# Designing a minibinder against 4a-hydroxytetrahydrobiopterin dehydratase

The target was 4a-hydroxytetrahydrobiopterin dehydratase from Nitrobacteraceae.

Target sequence: MAFEALFAKDLAKDLDKTPASLDELRTRVFYALQRHPLCRQVEFDIVSTPRTRRTNWTVSLHSVQPGALWTAHEIVADIQEAYELAAAA

Starting binder sequence: SEEDEPVQRFIIEVENDDFDIEIDLLEREDGSYILELELIPKKGKKGKKEKEITLPKKGTKEEMQKFIDKFGKLIKKGDDDELLKTIKKFFLNQ

Folding the sequences together gives this model.
């Protein structure tokens, strides 16, 4: 049972994420970025990354402001820990 | 191998009057980063486009952060010569 218990914990960690649509992720990212003065003018798109281990999505940042890039990625990383991109139909 | 898969990916797509630029920054499991940059001239006028893709550059988070912050300032400034010099310097120091 130790093998199955360890495997189940890894699956439960992945399954703890809430599935979200592309539009829902965009909305959550947008409002999270708006709360930070350095990130208010950052524009972005949601990008599927099925080959990354921690998350199956990221953002492509389109507007670069000095000092905003790493803050924006930290904000996005917090959302990535809670939400996964649901399969699109 | 399991180390072929990055743990996280960061994408920056920016432009000025002369270039479209994509930065792809991959976090590895050991906390190091790989950065690749694609530079696409907008003024491949008359239908000609000559894009450049750098070889991947490995480095620390701090090295990548410093480059990306400087890159962001130079893109907003619109100084192509300084931008290209900064890119060249970063990738030649591999």
């Amino acid at each position: 049972m130790a093998f199955e218990a360890l495997f189940a914990k890894d699956l439960a960690k992945d399954l703890d994420k809430t599935p979200a649509s592309l539009d829902e992720l965009r909305t959550r990212v947008f409002y999270a970025l708006q709360r930070h003065p350095l990130c208010r003018q950052v524009e972005f798109d949601i990008v599927s990354t099925p080959r990354t281990r921690r998350t199956n999505w990221t953002v492509s940042l389109h507007s670069v402001q000095p000092g905003a890039l790493w803050t924006a990625h930290e904000i996005v990383a917090d959302i990535q820990e809670a939400y996964e991109l649901a399969a699109a139909a | 191998s399991e180390e072929d898969e990055p743990v996280q990916r960061f994408i920056i797509e920016v432009e000025n009057d002369d270039f479209d630029i994509e930065i792809d920054l991959l976090e590895r499991e050991d906390g190091s980063y790989i950065l690749e940059l694609e530079l696409i001239p907008k003024k491949g006028k008359k239908g000609k486009k000559e894009k450049e893709i750098t070889l991947p550059k490995k480095g620390t988070k701090e090295e990548m952060q410093k480059f990306i912050d400087k890159f962001g300032k130079l893109i907003k400034k619109g100084d192509d010569d300084e931008l290209l010099k900064t890119i060249k310097k970063f990738f030649l120091n591999q």

All structures were modeled, and the effects on binding are computed estimates that have not been tested by experiment.

## The first strand and the helix near target W70

The first binder mutant, E2R+E13L, was a poorer predicted binder than the starting design, which remained the reference. Position 2 had no stable target contact in either form. In the binder's first strand, leucine kept E13's backbone hydrogen bond to target L61 and its contact with target H62, but could not hydrogen-bond to target S60. A nonpolar side chain may have suited this polar spot badly.

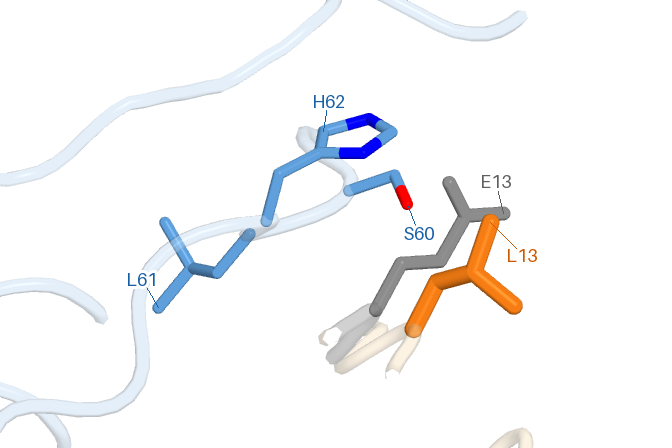
E13L beside target S60, L61 and H62, with the old side chain gray, the new one orange and target residues blue. The close-ups each come from a single predicted structure, whose polar contacts are dashed; the text counts only contacts that most of the models share.

With E29N+Q65K, predicted affinity increased. Binder loop residue 29 exchanged a salt bridge with target R53 for a hydrogen bond, while helix residue 65 still lay against target W70. Lysine's long carbon chain can cover an aromatic ring, but these similar contacts did not clearly explain the gain. This mutant became the reference.

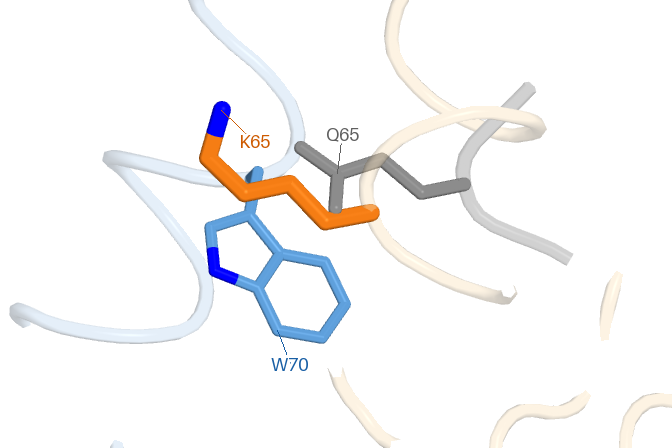
Q65K next to target W70.

K61R+I68R came out far behind in the prediction. In the binder's helix, K61 had rested on target W70, and I68 on both L69 and W70. The mutant could not be placed reliably on the target, perhaps because a large, charged group at 68 disrupted that hydrophobic patch.

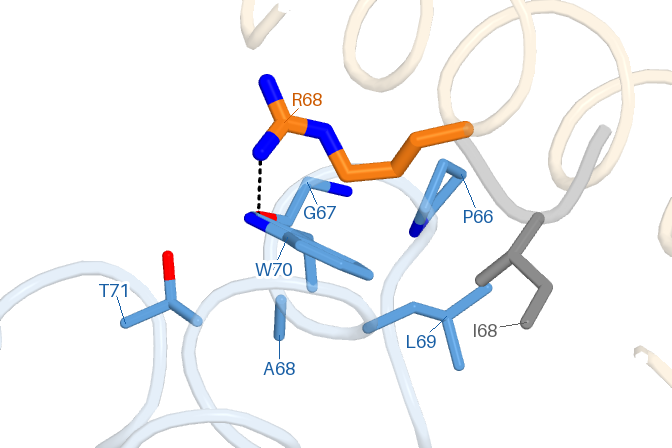
I68R near target P66 through T71.

Predicted affinity decreased sharply for R9I+F10M. Isoleucine preserved the binder strand's backbone bond to target T58 and touched target H73. F10 had nestled among target V59, L61, A72, H73 and V76, whereas methionine reached only L61 and H73. Either the reduced packing or the missing arginine could have been responsible.

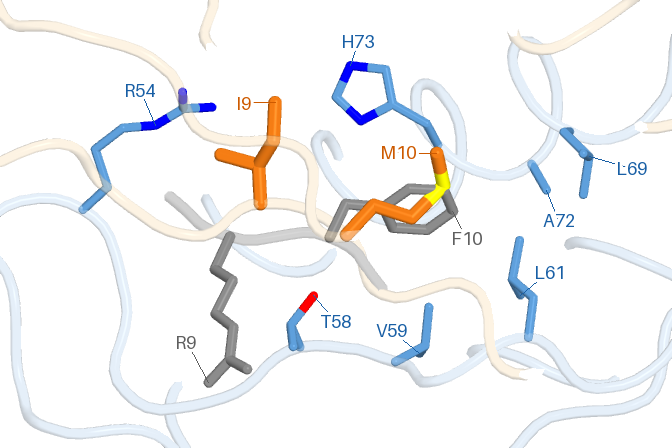
R9I and F10M with target T58, V59, L61 and H73.

R9K+M64N was also a much poorer predicted binder, and its modeled placement was uncertain. Binder R9 had made a backbone bond to target T58, and M64 had leaned on target W70. Lysine conserved the charge, so the short, polar asparagine was a natural suspect, although lysine also lacks arginine's broad hydrogen-bonding head.

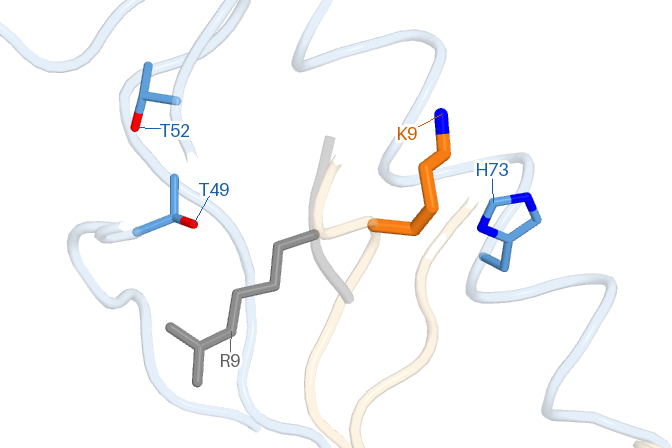
R9K with target T49, T52 and H73.

L25I+I68D fell well behind the reference in the prediction. Binder residue 25, in the second strand, still touched target W70. Aspartate at 68 hydrogen-bonded to the backbone of target G67, L69 and W70, where isoleucine had offered nonpolar packing. Stripping water from a carboxylate is costly, and the new bonds probably did not repay that cost.

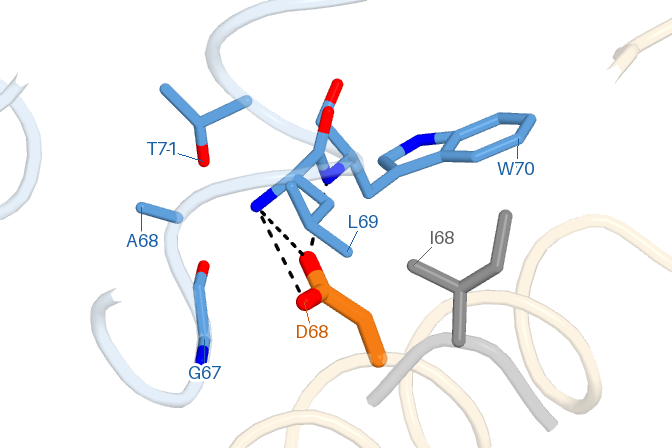
I68D beside target G67, L69 and W70.

## Along the target's strand from T58 to L61

For I12G+N29R, predicted affinity decreased. Binder I12 had contacted target L69, but glycine only grazed target V59. Residue 29 lost its hydrogen bond to target R53, and the whole binder shifted. Glycine both removes packing surface and loosens a strand, which may have contributed.

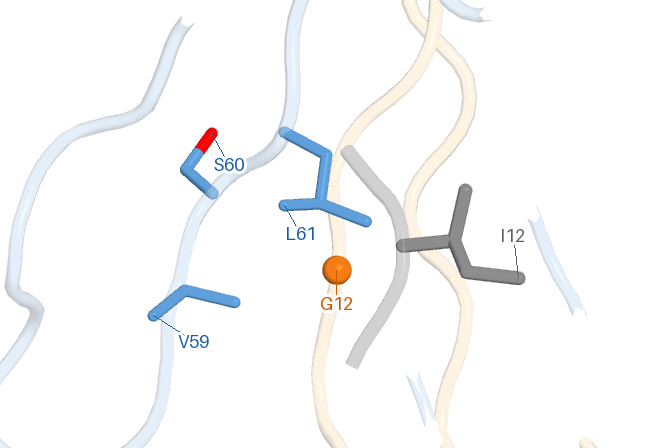
I12G with target V59, S60 and L61, the old binder overlaid on the new pose.

F10L+K76A was a better predicted binder. Leucine kept the contacts with target V59, L61 and H73, gave up A72 and V76, and gained a backbone bond to target T58. Binder Q8 also bonded to T58 through the backbone, suggesting that the smaller side chain let the strands pair more closely. Alanine at 76 touched target P66, as lysine had. Both substitutions entered the reference.

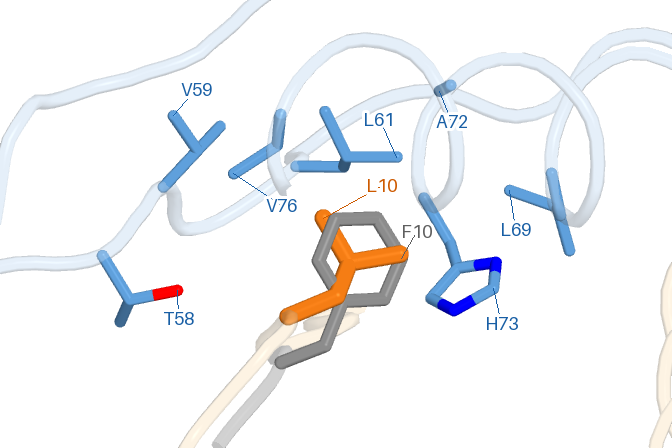
F10L among target T58, V59, L61, A72, H73 and V76.

The double reversion L10F+N29E came out behind in the prediction. Phenylalanine regained target A72 and V76, and E29 recovered its salt bridge to target R53, but binder residues 8 and 10 lost their backbone bonds to T58. Strand pairing may have mattered more than broader side-chain contact, though the two reversions were not separated.

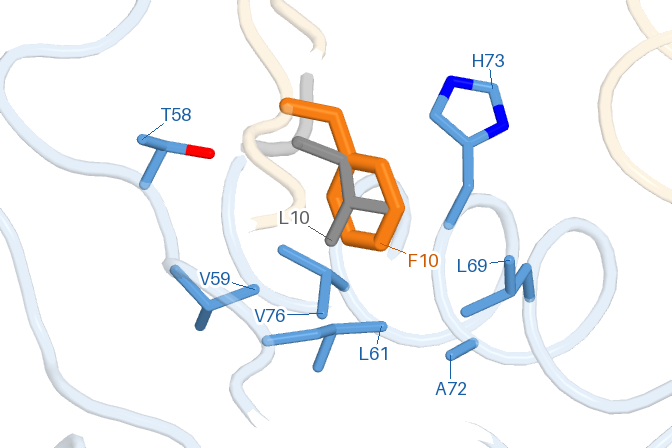
L10F among target T58, V59, L61, A72, H73 and V76.

I12E+K73E brought a large decrease in predicted affinity. Binder residue 73 only brushed target P66 before and after. Glutamate at 12 retained target L69 and reached L61 and V64, placing a charge among nonpolar groups, a likely penalty. Nearby, binder L10 lost target V59, and E13 lost its hydrogen bond to target S60.

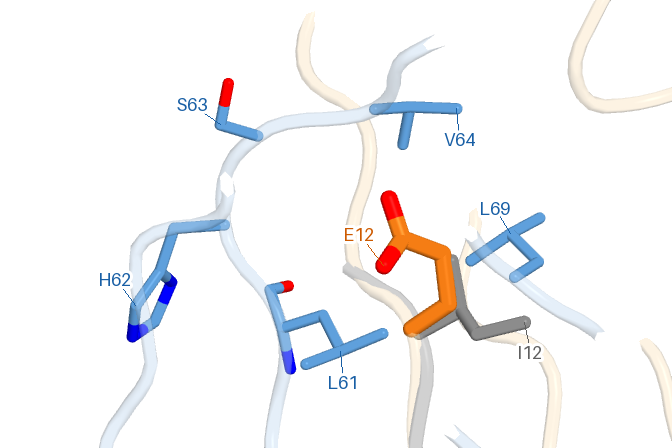
I12E near target L61, V64 and L69.

E5R+I12P left predicted affinity about unchanged, and the reference was kept. Binder E5 had skimmed target T52 and R53, whereas arginine lay along R54 and T55. Proline usually disturbs strands, but it maintained a nonpolar contact with target L69. The binder shifted, and its Q8 traded the bond to target T58 for bonds to H73, possibly balancing losses with gains.

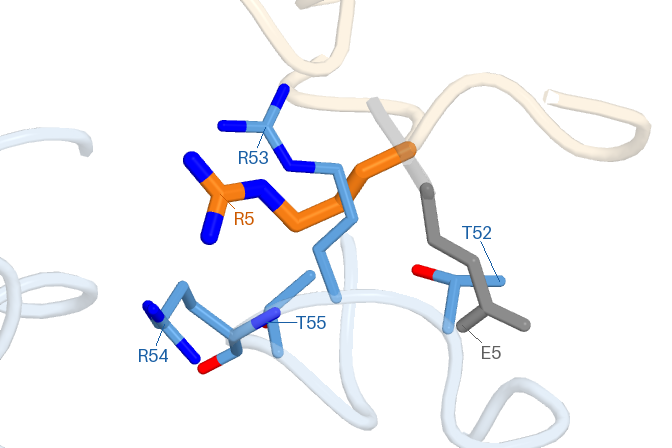
E5R with target T52 through T55, the old binder overlaid on the new pose.

## The target loop from H62 to G67

V14E+L26H was a poorer predicted binder. Binder V14 had sat against target V64, while glutamate instead hydrogen-bonded to target H62 and the S63 backbone. Position 26 lost a marginal contact with target R51, and its neighbor L25 left target W70. The polar bonds apparently did not make up for the lost hydrophobic contacts.

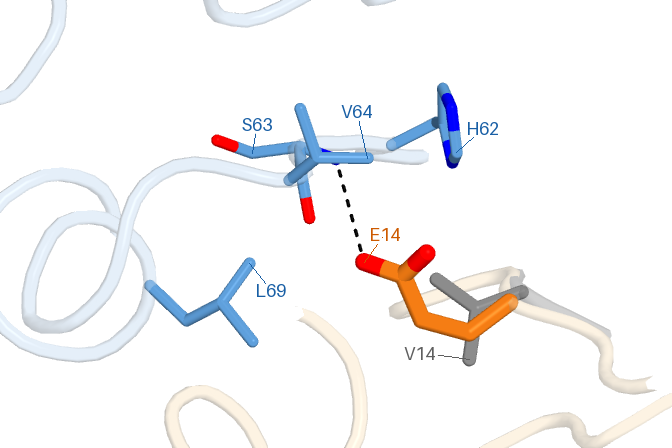
V14E with target H62, S63, V64 and L69.

E2D+E13Q came out roughly level in the prediction and was not carried forward. Binder D2 came just within reach of target R53. Glutamine at 13 retained the bonds to target S60 and L61 and still touched H62, though without hydrogen-bonding to it. A negative charge therefore seemed unnecessary here.

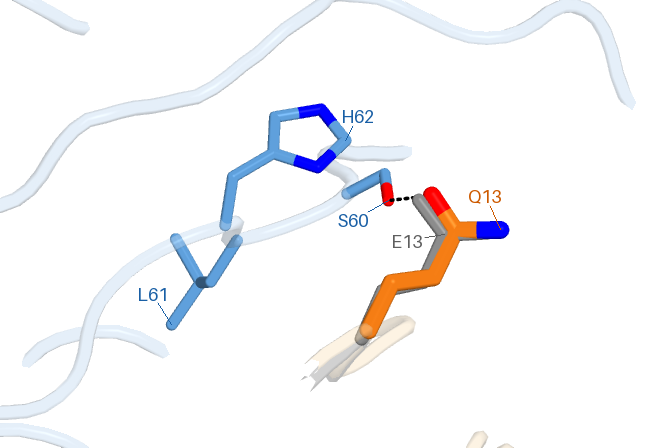
E13Q beside target S60, L61 and H62.

With S1I+G72T, predicted affinity decreased greatly. Binder residue 1 had no lasting target contact either way. G72, in the binder's helix, had scarcely reached target V64 and L69, and threonine pressed against both. The added contact may have meant crowding, and a beta-branched residue also sits less comfortably in a helix.

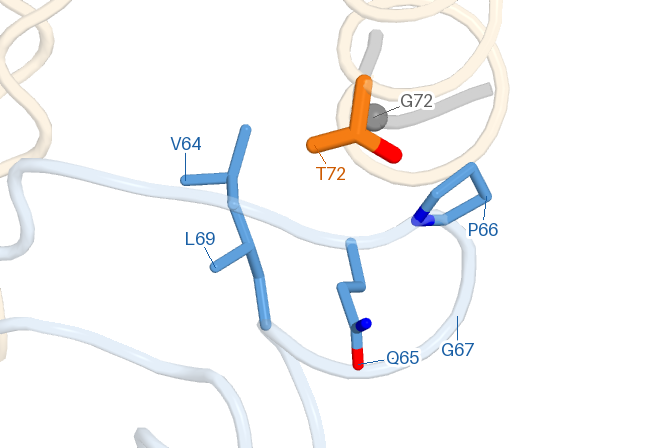
G72T near target V64, P66 and L69.

## Between the target's strand and its H73 helix

L10Y+Y33I was a far poorer predicted binder. Tyrosine at 10 contacted target H73 and A77, abandoning V59, L61 and the backbone bond to T58. In the binder's third strand, Y33 had touched target W70 and hydrogen-bonded to H73, and isoleucine did neither. The binder moved, plausibly because of both excess bulk at 10 and lost support at 33.

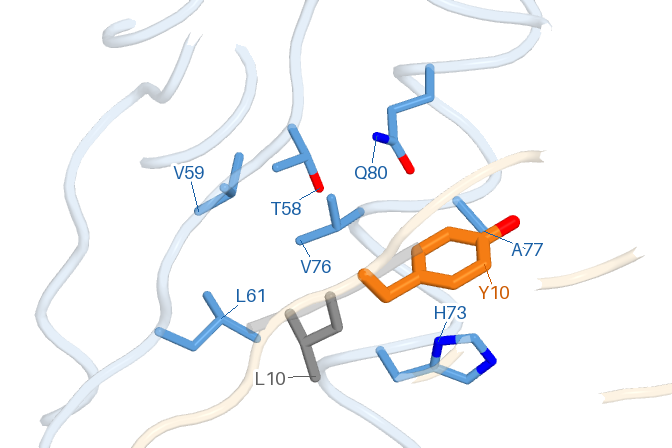
L10Y with target T58, V59, L61, H73 and A77.

V7Y+E36Y made little difference to predicted affinity, so the reference stood. Tyrosine at 7 kept valine's contacts with target R54 and T55 and added a hydrogen bond to R54. Binder residue 36 lost its salt bridge to target R51. These effects may have canceled, or both may have been minor.

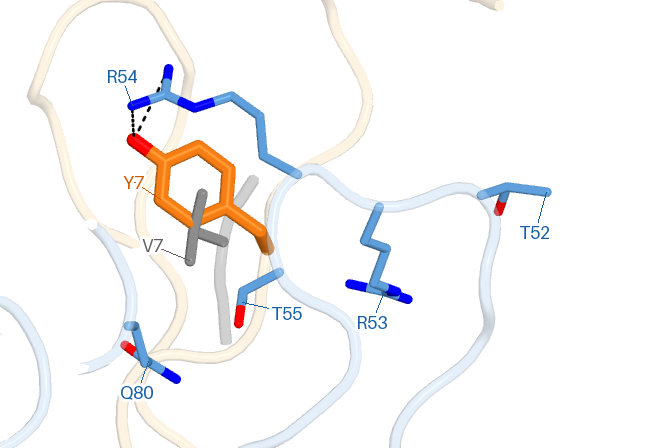
V7Y near target R54 and T55.

L10F+M64F came out far behind in the prediction. Phenylalanine at 10 touched target H73 and V76 but lost V59 and L61, and the backbone bonds from binder residues 8 and 10 to T58 disappeared again. At 64, the rigid ring made only glancing contact with target W70, which flexible methionine had seemed to fit better.

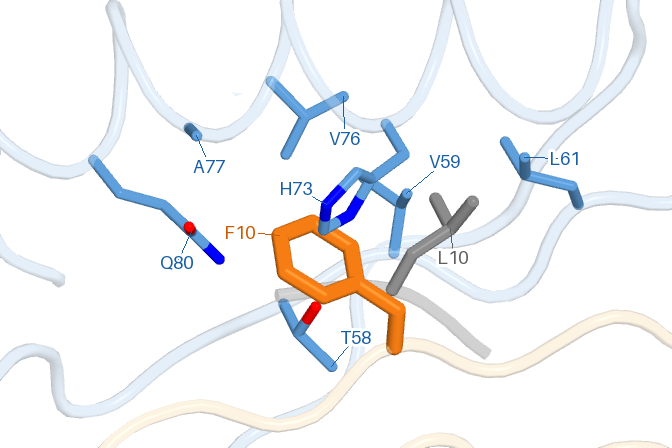
L10F with target T58, V59, L61, H73 and V76.

## Side chains along the first strand and the helix

Predicted affinity increased with E13R+I68L. Arginine kept only the backbone bond to target L61, giving up glutamate's bonds to S60 and H62. Losing the S60 bond was thus tolerable, and probably not enough to explain the earlier E13L mutant. Leucine at 68 contacted target L69 and W70 as isoleucine had, and is generally more favorable in a helix. The contacts did not reveal which substitution helped, and both joined the reference.

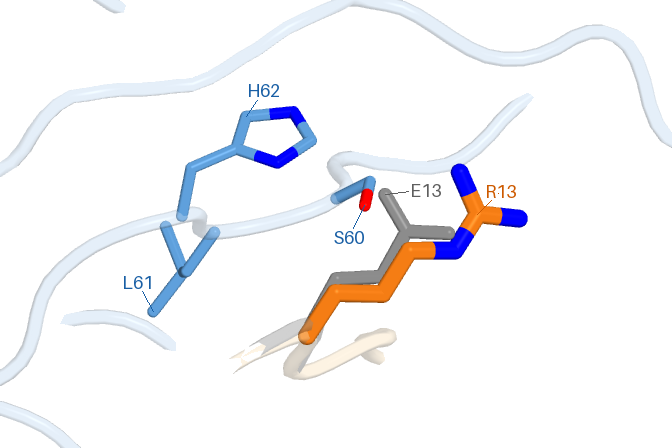
E13R beside target S60, L61 and H62.

E5N+R9Q caused a steep decrease in predicted affinity. In the new reference, binder R9 lay against target H73 and A77, hydrogen-bonded to Q80 and formed a salt bridge with E81, despite the nearby positive charge of R54. Glutamine made only backbone bonds, to target T58 and Q80, and probably lacked the necessary reach and charge. Binder residue 5 also exchanged its contact with target T52 for a faint one with R53.

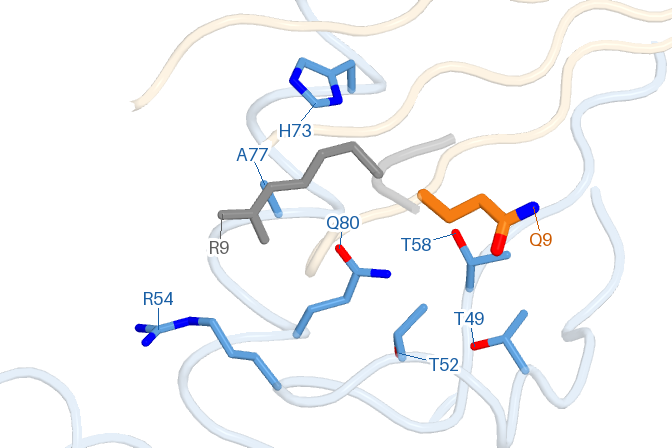
R9Q with target R54, T58, H73, A77 and Q80.

## The whole interface and what the target favored

The best design overall carried F10L+E13R+E29N+Q65K+I68L+K76A. It was a far better predicted binder than the starting design, with a confidently modeled interface.

Final binder sequence: SEEDEPVQRLIIRVENDDFDIEIDLLERNDGSYILELELIPKKGKKGKKEKEITLPKKGTKEEMKKFLDKFGKLIAKGDDDELLKTIKKFFLNQ

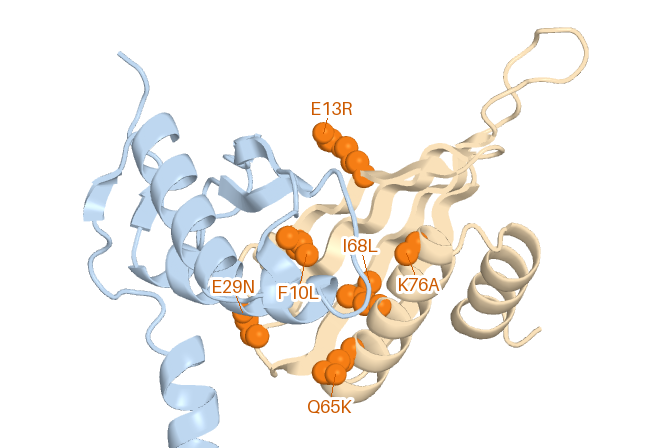
The final complex, with the target pale blue, the binder pale orange and side chains that differ from the start as orange spheres.

The predictions favored a binder strand, residues 8 to 13, paired through its backbone with target T58, V59 and L61. Along it, they favored arginine at 9, reaching target Q80 and E81, and leucine at 10, fitting against V59, L61 and H73. Nonpolar residues suited 12 and 14, facing target L69 and V64, while 13 accepted several long polar side chains.

The other anchor was the target's L69 and W70 patch. Here the predictions favored leucine at binder position 68, methionine at 64, lysines at 61 and 65, and tyrosine at 33, which also bonded to target H73. Small residues at 72 and 76 faced the target loop around V64 and P66.

Because substitutions came in pairs, each preference remained an inference. On that basis, the predictions argued against charge at binder positions 12, 14 and 68, aromatic rings at 10 and 64, extra bulk at 72, and replacing R9.